Student: The target is the transcriptional regulator MraZ from Rhodospirillales: MALFVSTFVNKVDRKGRVSVPAPFRAALSNQMPQGIVVFPSFTAAAIEGCGNDFLEQLATSTTAAFDLFSPEQDDLNTLIFSSSHQLAWDPEGRVMLPEEILAHANITEQAAFVGKGRTFQIWEPQALKSHTEEARKRALQNRPQIALRTPEVK

The starting design is a 69-residue minibinder: SADLEALIRFNRNALEGLQQELRKVRRARRRDDTPELQAEDIKIQRMIRLARKIIRNLEQELAEEEARQ

Modelled complex:
């Protein structure tokens, strides 16, 4: 199972190529095809990312538990999966981000890869900074309950 | 399990996105209520109901898994 931690900022070239961080590639090394799955965030101008194993688990949990062909299931599957892109990385670890993905996240020159555990996100770096600042302000306005501990990495 | 928790988080984000879209459609309907917008409202409501069912089932699976451990 892939685990994505830390934040990495990489350059995006004019064609939309960007290096996937080496630790993220290492986390995905056992998967076929070697690459990432990306799709537009449902709630933010950001990109959601994962491996094929998580995508398969998602497909199983959304279809096998219910009526396979209900109109609601078909509509929800369309929402989730029709905008998903399976992107193979090249020998140097780079992927080509589709125009839909670049446009949704307003990415032009740099992309920030943010680990979220079983998934990751891709942000335009200034947008990530703004998002993080707003999240911090909300946490300070709401009484913090318990300080979170950083997971130890061996 | 961390897999079930990640799936629940994913579906809660999708549900929130659907709710945001429903609010947009309903604002548009207040300005000019067309048959196309009415159909979109119904479609989004059905997807919200299904997303909630998926989340409940995943939460039940997580609870059952934790009870077995």
């Amino acid at each position: 199972m892939a685990l994505f931690v830390s934040t990495f900022v990489n350059k995006v070239d004019r064609k939309g190529r960007v290096s996937v961080p080496a630790p993220f590639r290492a986390a995905l090394s056992n998967q076929m095809p070697q690459g990432i799955v990306v799709f537009p965030s449902f709630t933010a101008a950001a990109i959601e990312g994962c491996g094929n194993d998580f995508l398969e688990q998602l497909a199983t949990s959304t279809t096998a538990a219910f009526d396979l062909f209900s109109p609601e299931q078909d509509d929800l599957n369309t929402l989730i999966f029709s905008s998903s892109h399976q992107l193979a990385w090249d020998p140097e670890g780079r992927v080509m981000l589709p125009e839909e993905i670049l446009a949704h996240a307003n990415i032009t020159e740099q992309a920030a890869f943010v680990g979220k555990g079983r998934t990751f996100q891709i942000w335009e770096p200034q947008a990530l900074k703004s998002h993080t600042e707003e999240a911090r302000k909300r946490a300070l306005q709401n009484r913090p309950q318990i300080a979170l501990r950083t997971p130890e990495v061996k | 399990s961390a897999d079930l928790e990640a799936l629940i988080r994913f579906n809660r984000n999708a549900l929130e996105g659907l709710q945001q879209e429903l609010r947009k459609v309903r604002r548009a309907r207040r300005r000019d209520d067309t048959p196309e917008l009415q159909a979109e409202d119904i479609k989004i409501q059905r997807m919200i109901r299904l997303a909630r069912k998926i989340i409940r089932n995943l939460e039940q699976e997580l609870a059952e898994e934790e009870a077995r451990q």

Where do they meet?

Tutor: The binder's first helix lies against a hydrophobic target surface that includes Phe39, Phe42, Phe54, Leu58, Leu79 and Ile80. Its second helix meets the target's Thr62, Phe66, Leu76 and acidic Glu72 and Asp75. All structures and binding effects here are computed, and none has been tested experimentally.

Student: The first candidate is L58R. Binder Leu58, in the second helix, only grazes target Ser61. What happens?

Tutor: It scores about level with the start, which remains the working design. Arginine hydrogen-bonds to the Ser61 backbone, but binder Asp3 loses its bond to target Gln57, perhaps offsetting that gain.

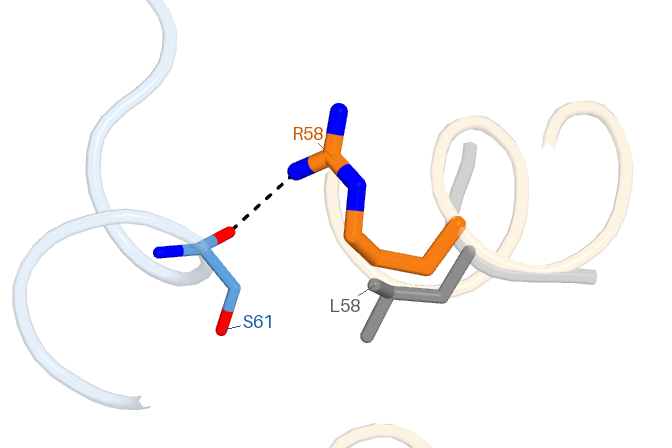
L58R beside target Ser61, with the old side chain gray, the new one orange and the target blue. Throughout, dashed lines are the polar contacts of just the one model drawn; the discussion ignores those that don't recur across predictions.

Student: What about K43Y, where the second helix's lysine rests against target Asp75?

Tutor: Predicted affinity decreases sharply. No reliable pose emerges, though losing a positive charge beside an acidic patch is a plausible cause.

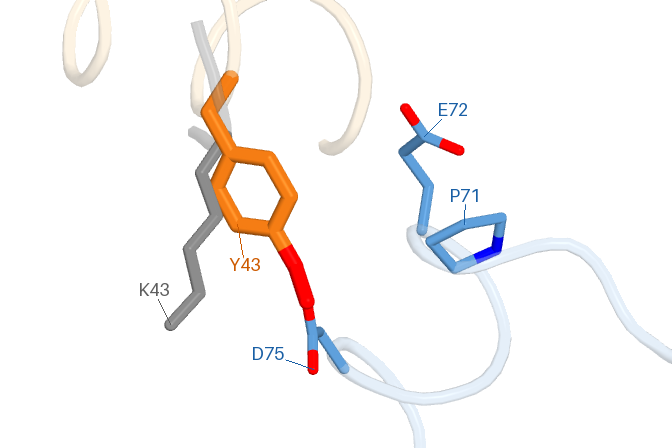
K43Y with target Pro71, Glu72 and Asp75.

Student: Next come L18Y and L58I. Binder Leu18 contacts target Leu79 from the first helix, while binder Leu58 skims Ser61.

Tutor: The pair scores far below the start, and its placement is uncertain. Tyrosine may be too bulky or polar there, but the mutations cannot be judged separately.

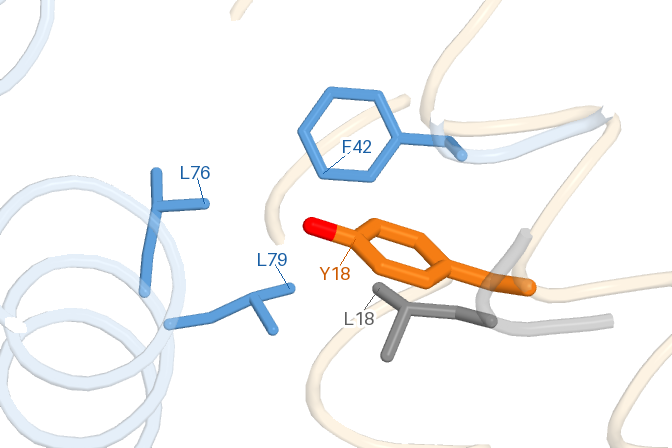
L18Y with target Phe42, Leu76 and Leu79.

Student: And A14G, removing the methyl group that meets target Phe42?

Tutor: It is predicted to weaken binding. There is no dependable pose to inspect, but glycine could both leave a gap and destabilize the first helix.

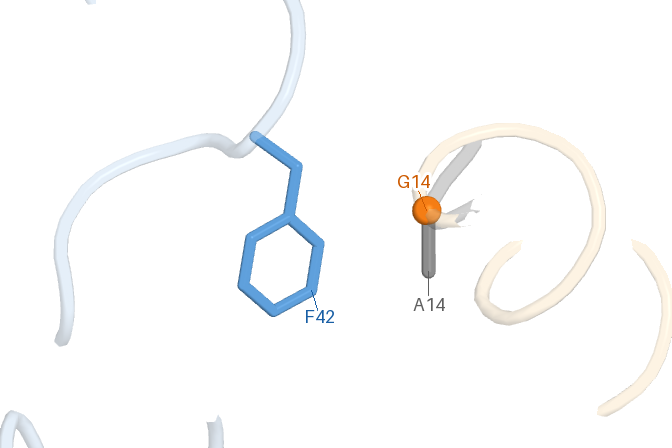
A14G beside target Phe42.

Student: A2S changes an alanine near the binder's N-terminus that just reaches target Arg118.

Tutor: Predicted affinity hardly moves, so alanine stays. Serine hydrogen-bonds to Arg118, which may be worth little more than bonding to water.

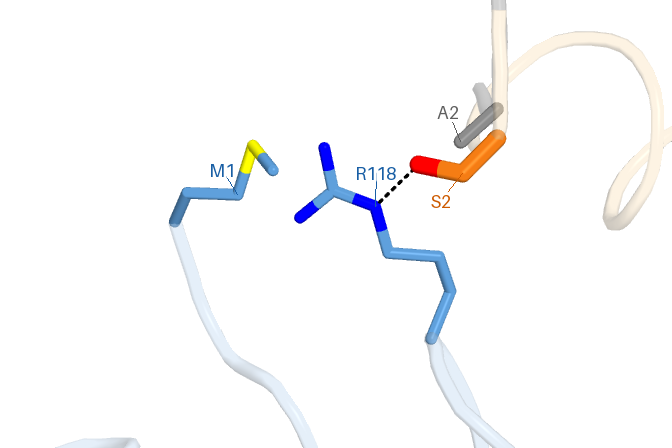
A2S with target Met1 and Arg118.

Student: How about N11F with L50A? Binder Asn11 brushes target Leu58 and Thr62, and binder Leu50 lies against Glu72, Gln73 and Leu76.

Tutor: This candidate is predicted to bind better and becomes the working design. Phe11 settles against target Leu58, Ser61 and Thr62, and Ala50 against Phe66, Glu72 and Leu76. Binder Lys53 also gains a hydrogen bond to the target's Ala65 backbone. The ring may fill spare room while alanine lets the second helix sit closer, though neither effect is isolated.

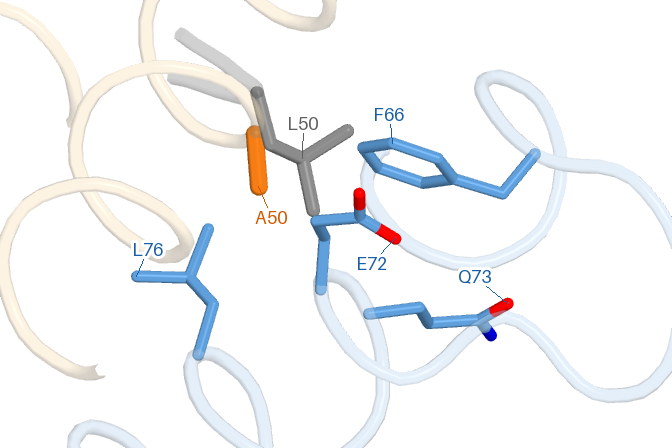
L50A with target Phe66, Glu72, Gln73 and Leu76.

Student: Then F10G with E16A. Binder Phe10 contacts target Phe39, Phe42, Phe54, Leu58 and Ile80, and binder Glu16 contacts Thr43.

Tutor: That scores far below the working design. Gly10 keeps only a faint contact with target Leu58, while Ala16 meets Phe42. Emptying the hydrophobic pocket is the likelier cause.

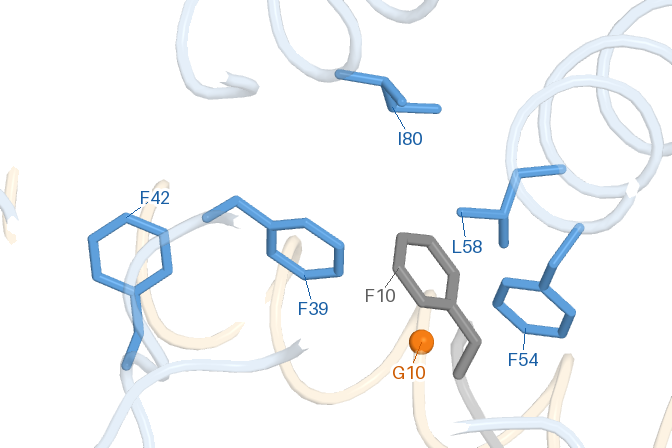
F10G with target Phe39, Phe42, Phe54, Leu58 and Ile80.

Student: What of E16W with A51V? The glutamate leans on target Thr43, and the second-helix alanine grazes target Leu76.

Tutor: Predicted binding is essentially unchanged, and neither is kept. Both larger side chains retain the same partners, so their bulk apparently buys little.

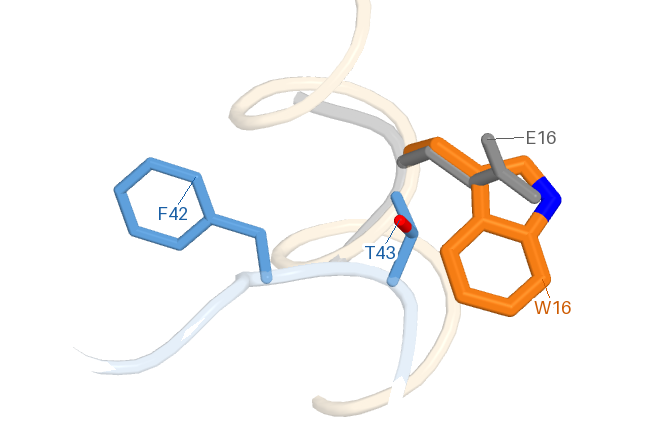
E16W with target Phe42 and Thr43.

Student: Q20R replaces a first-helix glutamine that lightly touches target Phe42 and Thr43.

Tutor: It scores about the same and is set aside. Arginine hydrogen-bonds to the Thr43 backbone, but binder Asn13 loses its own bond to Thr43, possibly an even trade.

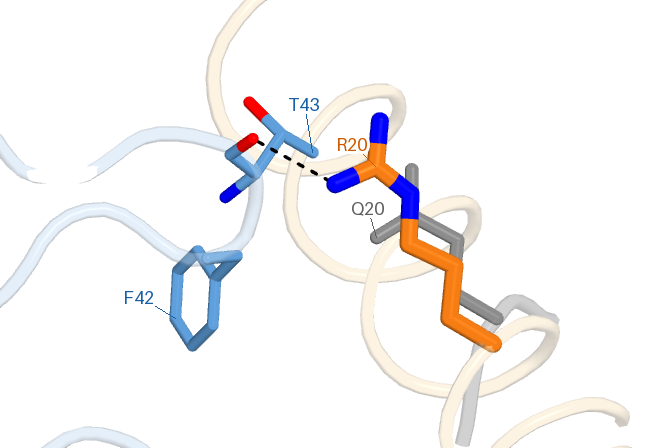
Q20R with target Phe42 and Thr43.

Student: And G17Y together with Q20R? Binder Gly17, like Gln20, scarcely reaches those two target loop residues.

Tutor: Predicted affinity increases, and both join the working design. Tyr17 lies against target Phe42 and Leu79, while Arg20 hydrogen-bonds to the Phe42 backbone. Since Q20R alone changes little, the ring covering hydrophobic surface probably drives the gain, perhaps with help from arginine.

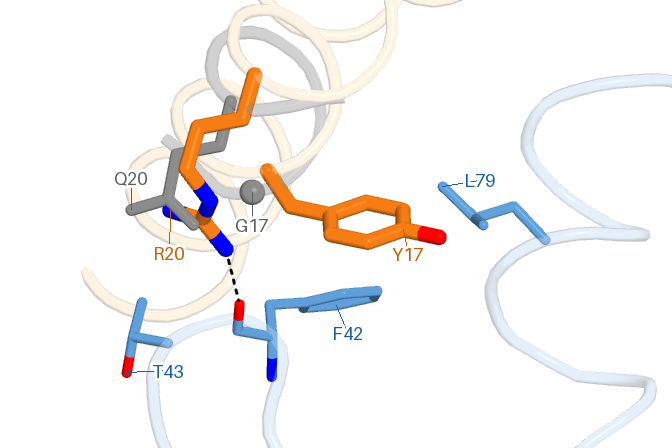
G17Y and Q20R with target Phe42, Thr43 and Leu79.

Student: Q38R alters a second-helix glutamine with no lasting target contact.

Tutor: The candidate is predicted to bind about equally well and is not adopted. Arginine finds no steady partner either, presumably being too distant.

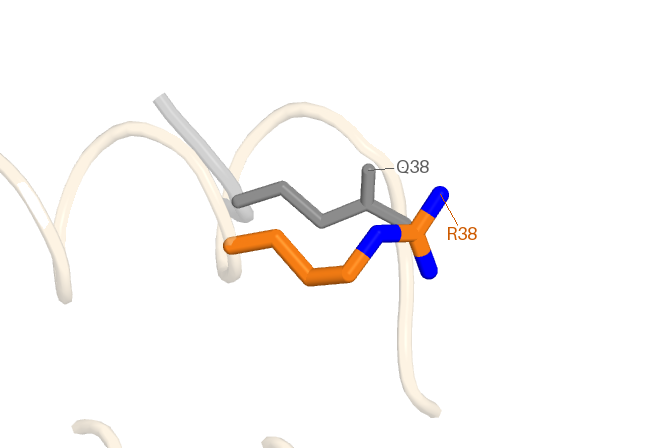
Q38R, with no target residue close enough to show.

Student: Next are E16N and I54L. Binder Glu16 now only skims target Thr43, while binder Ile54 sits against Ser61, Thr62 and Phe66.

Tutor: Together they are predicted to weaken binding. Asn16 has no stable contact, while Leu54 keeps isoleucine's partners and adds target Ala65. These contacts don't clearly explain the decline.

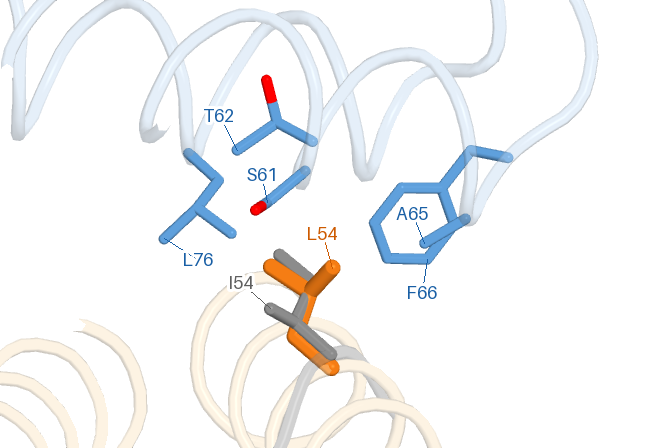
I54L with target Ser61, Thr62, Ala65 and Phe66.

Student: What about A6V with L7F? Binder Ala6 meets target Phe54 and Arg118, and binder Leu7 meets Phe54, Gln57 and Leu58.

Tutor: The pair scores below the working design. Val6 keeps the same partners, but Phe7 lacks the contact with target Leu58. This stretch may be too snug for one or both larger residues.

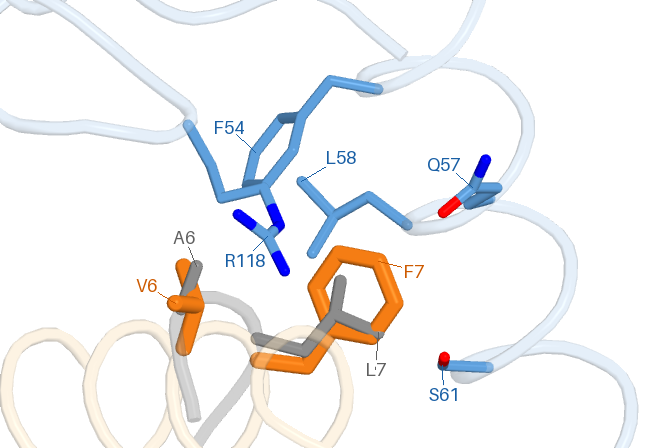
A6V and L7F with target Phe54, Gln57, Leu58 and Arg118.

Student: A2I follows. In the working design, that alanine rests on target Arg118.

Tutor: It is predicted to strengthen binding and is carried forward. Ile2 contacts both target Met1 and Arg118, probably extending the nonpolar packing at the interface's edge.

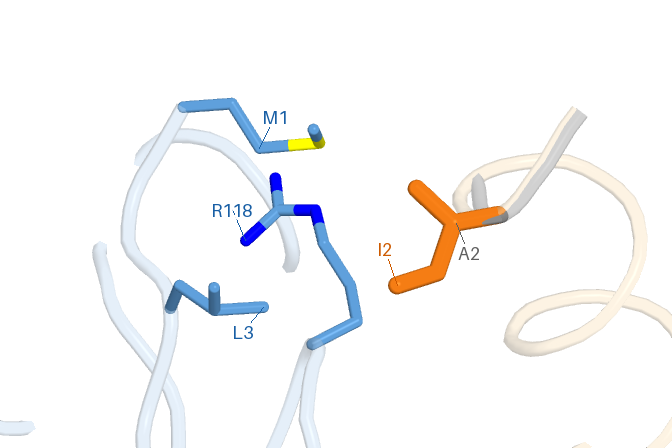
A2I with target Met1, Leu3 and Arg118.

Student: And A14K, at the alanine facing target Phe42?

Tutor: Predicted affinity decreases steeply. Lysine still touches Phe42, but binder Ile2 loses target Met1, and binder Asp3 loses Gln57. A long, charged chain in tight hydrophobic quarters may shift the helix.

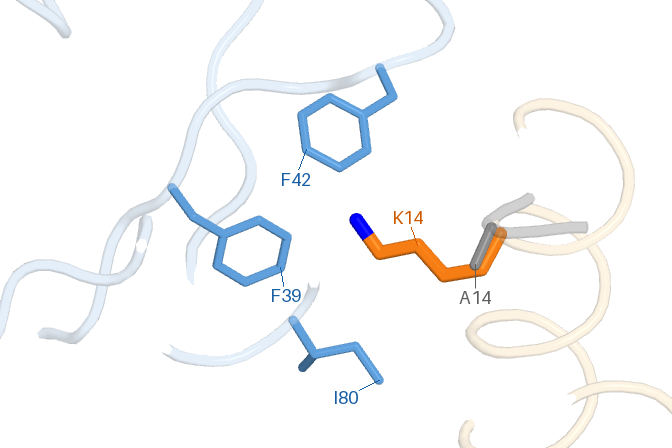
A14K with target Phe39, Phe42 and Ile80.

Student: How do I2F and E66F fare? Binder Ile2 touches target Met1 and Arg118, while binder Glu66, near the C-terminus, has no regular partner.

Tutor: They score on a par with the working design, which stands. Phe2 adds target Leu3 and Gly117, and binder Phe66 makes no steady contact. Isoleucine may already capture most of what this edge offers.

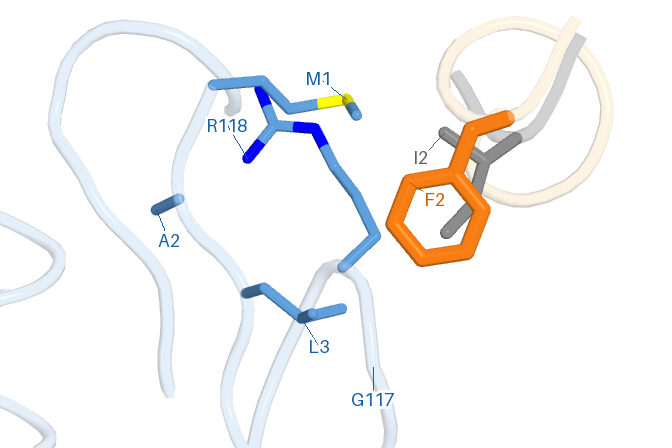
I2F with target Met1, Leu3, Gly117 and Arg118.

Student: D3I replaces the aspartate that hydrogen-bonds to target Gln57 and forms a salt bridge with Arg118.

Tutor: That candidate is predicted to bind worse. Isoleucine contacts target Phe54, Gln57 and Arg118, and binder Ile2 loses Met1. Nonpolar packing seems a poor substitute for those polar bonds.

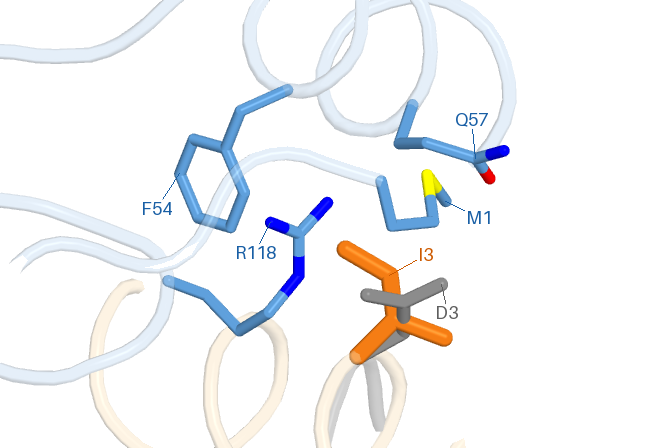
D3I with target Met1, Phe54, Gln57 and Arg118.

Student: What about F10G with A50L? Binder Phe10 sits among target Phe39, Phe42, Leu58 and Ile80, and binder Ala50 meets Phe66, Glu72 and Leu76.

Tutor: The combination is predicted to weaken binding greatly, and yields no trustworthy pose. Both candidates containing F10G fall far, which suggests the ring matters, although restoring Leu50 could contribute here.

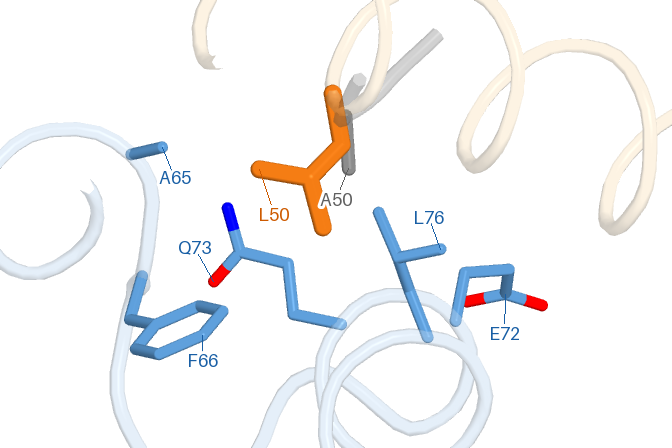
A50L with target Ala65, Phe66, Glu72, Gln73 and Leu76.

Student: And E16Q with Y17G? Binder Glu16 grazes target Thr43, while binder Tyr17 covers Phe42 and Leu79.

Tutor: This scores far below the working design. Gln16 contacts target Thr43, but Gly17 hardly reaches Phe42 and misses Leu79. Losing the ring is the probable cause, consistent with the earlier gain.

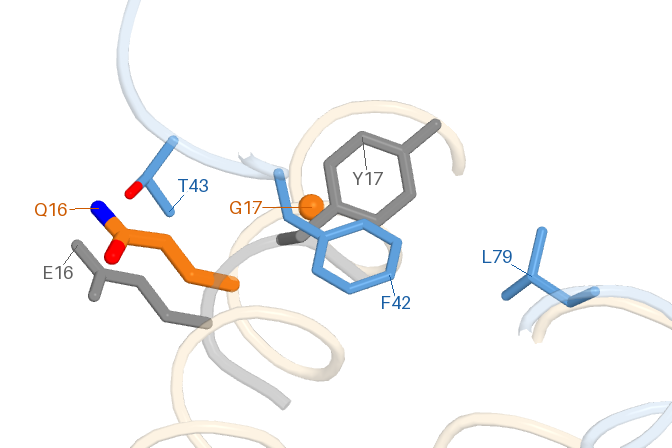
Y17G and E16Q with target Phe42, Thr43 and Leu79.

Student: Which design comes out best overall?

Tutor: The one carrying A2I, N11F, G17Y, Q20R and L50A: SIDLEALIRFFRNALEYLQRELRKVRRARRRDDTPELQAEDIKIQRMIRAARKIIRNLEQELAEEEARQ

It is predicted to bind far better than the start, with a confidently modelled interface.

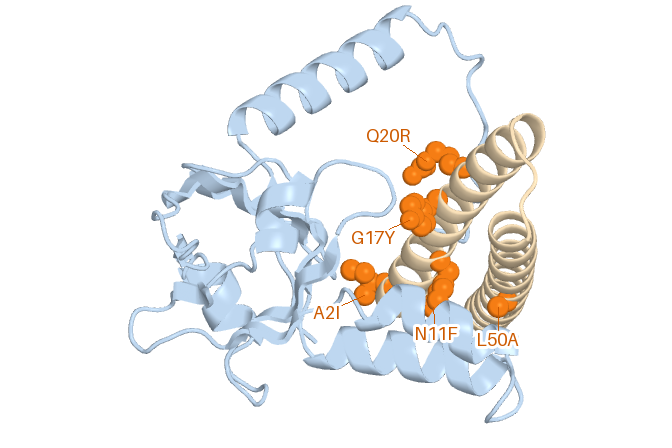
The final complex, with the target pale blue, the binder pale orange and the changed side chains as orange spheres.

Student: So what does this target want from a binder?

Tutor: The predictions favor an aromatic face on the first helix: Phe10 in the pocket around target Phe39 and Ile80, Phe11 against target Leu58 and Thr62, and Tyr17 across target Phe42 and Leu79. Around these, they favor alanine at binder position 14, a sizeable hydrophobic residue at 2, and Asp3 paired with target Gln57 and Arg118. On the second helix, they favor Lys43 beside target Asp75.

The binder's Ala6, Leu7, Leu18, Ala50 and Ile54 also look worth keeping, though their evidence, like that for the rings, comes from paired mutations. The predictions argue against glycine at 10, 14 or 17, lysine at 14, isoleucine at 3 and tyrosine at 43. An extra peripheral hydrogen bond, or a change away from the interface, is expected to add little by itself.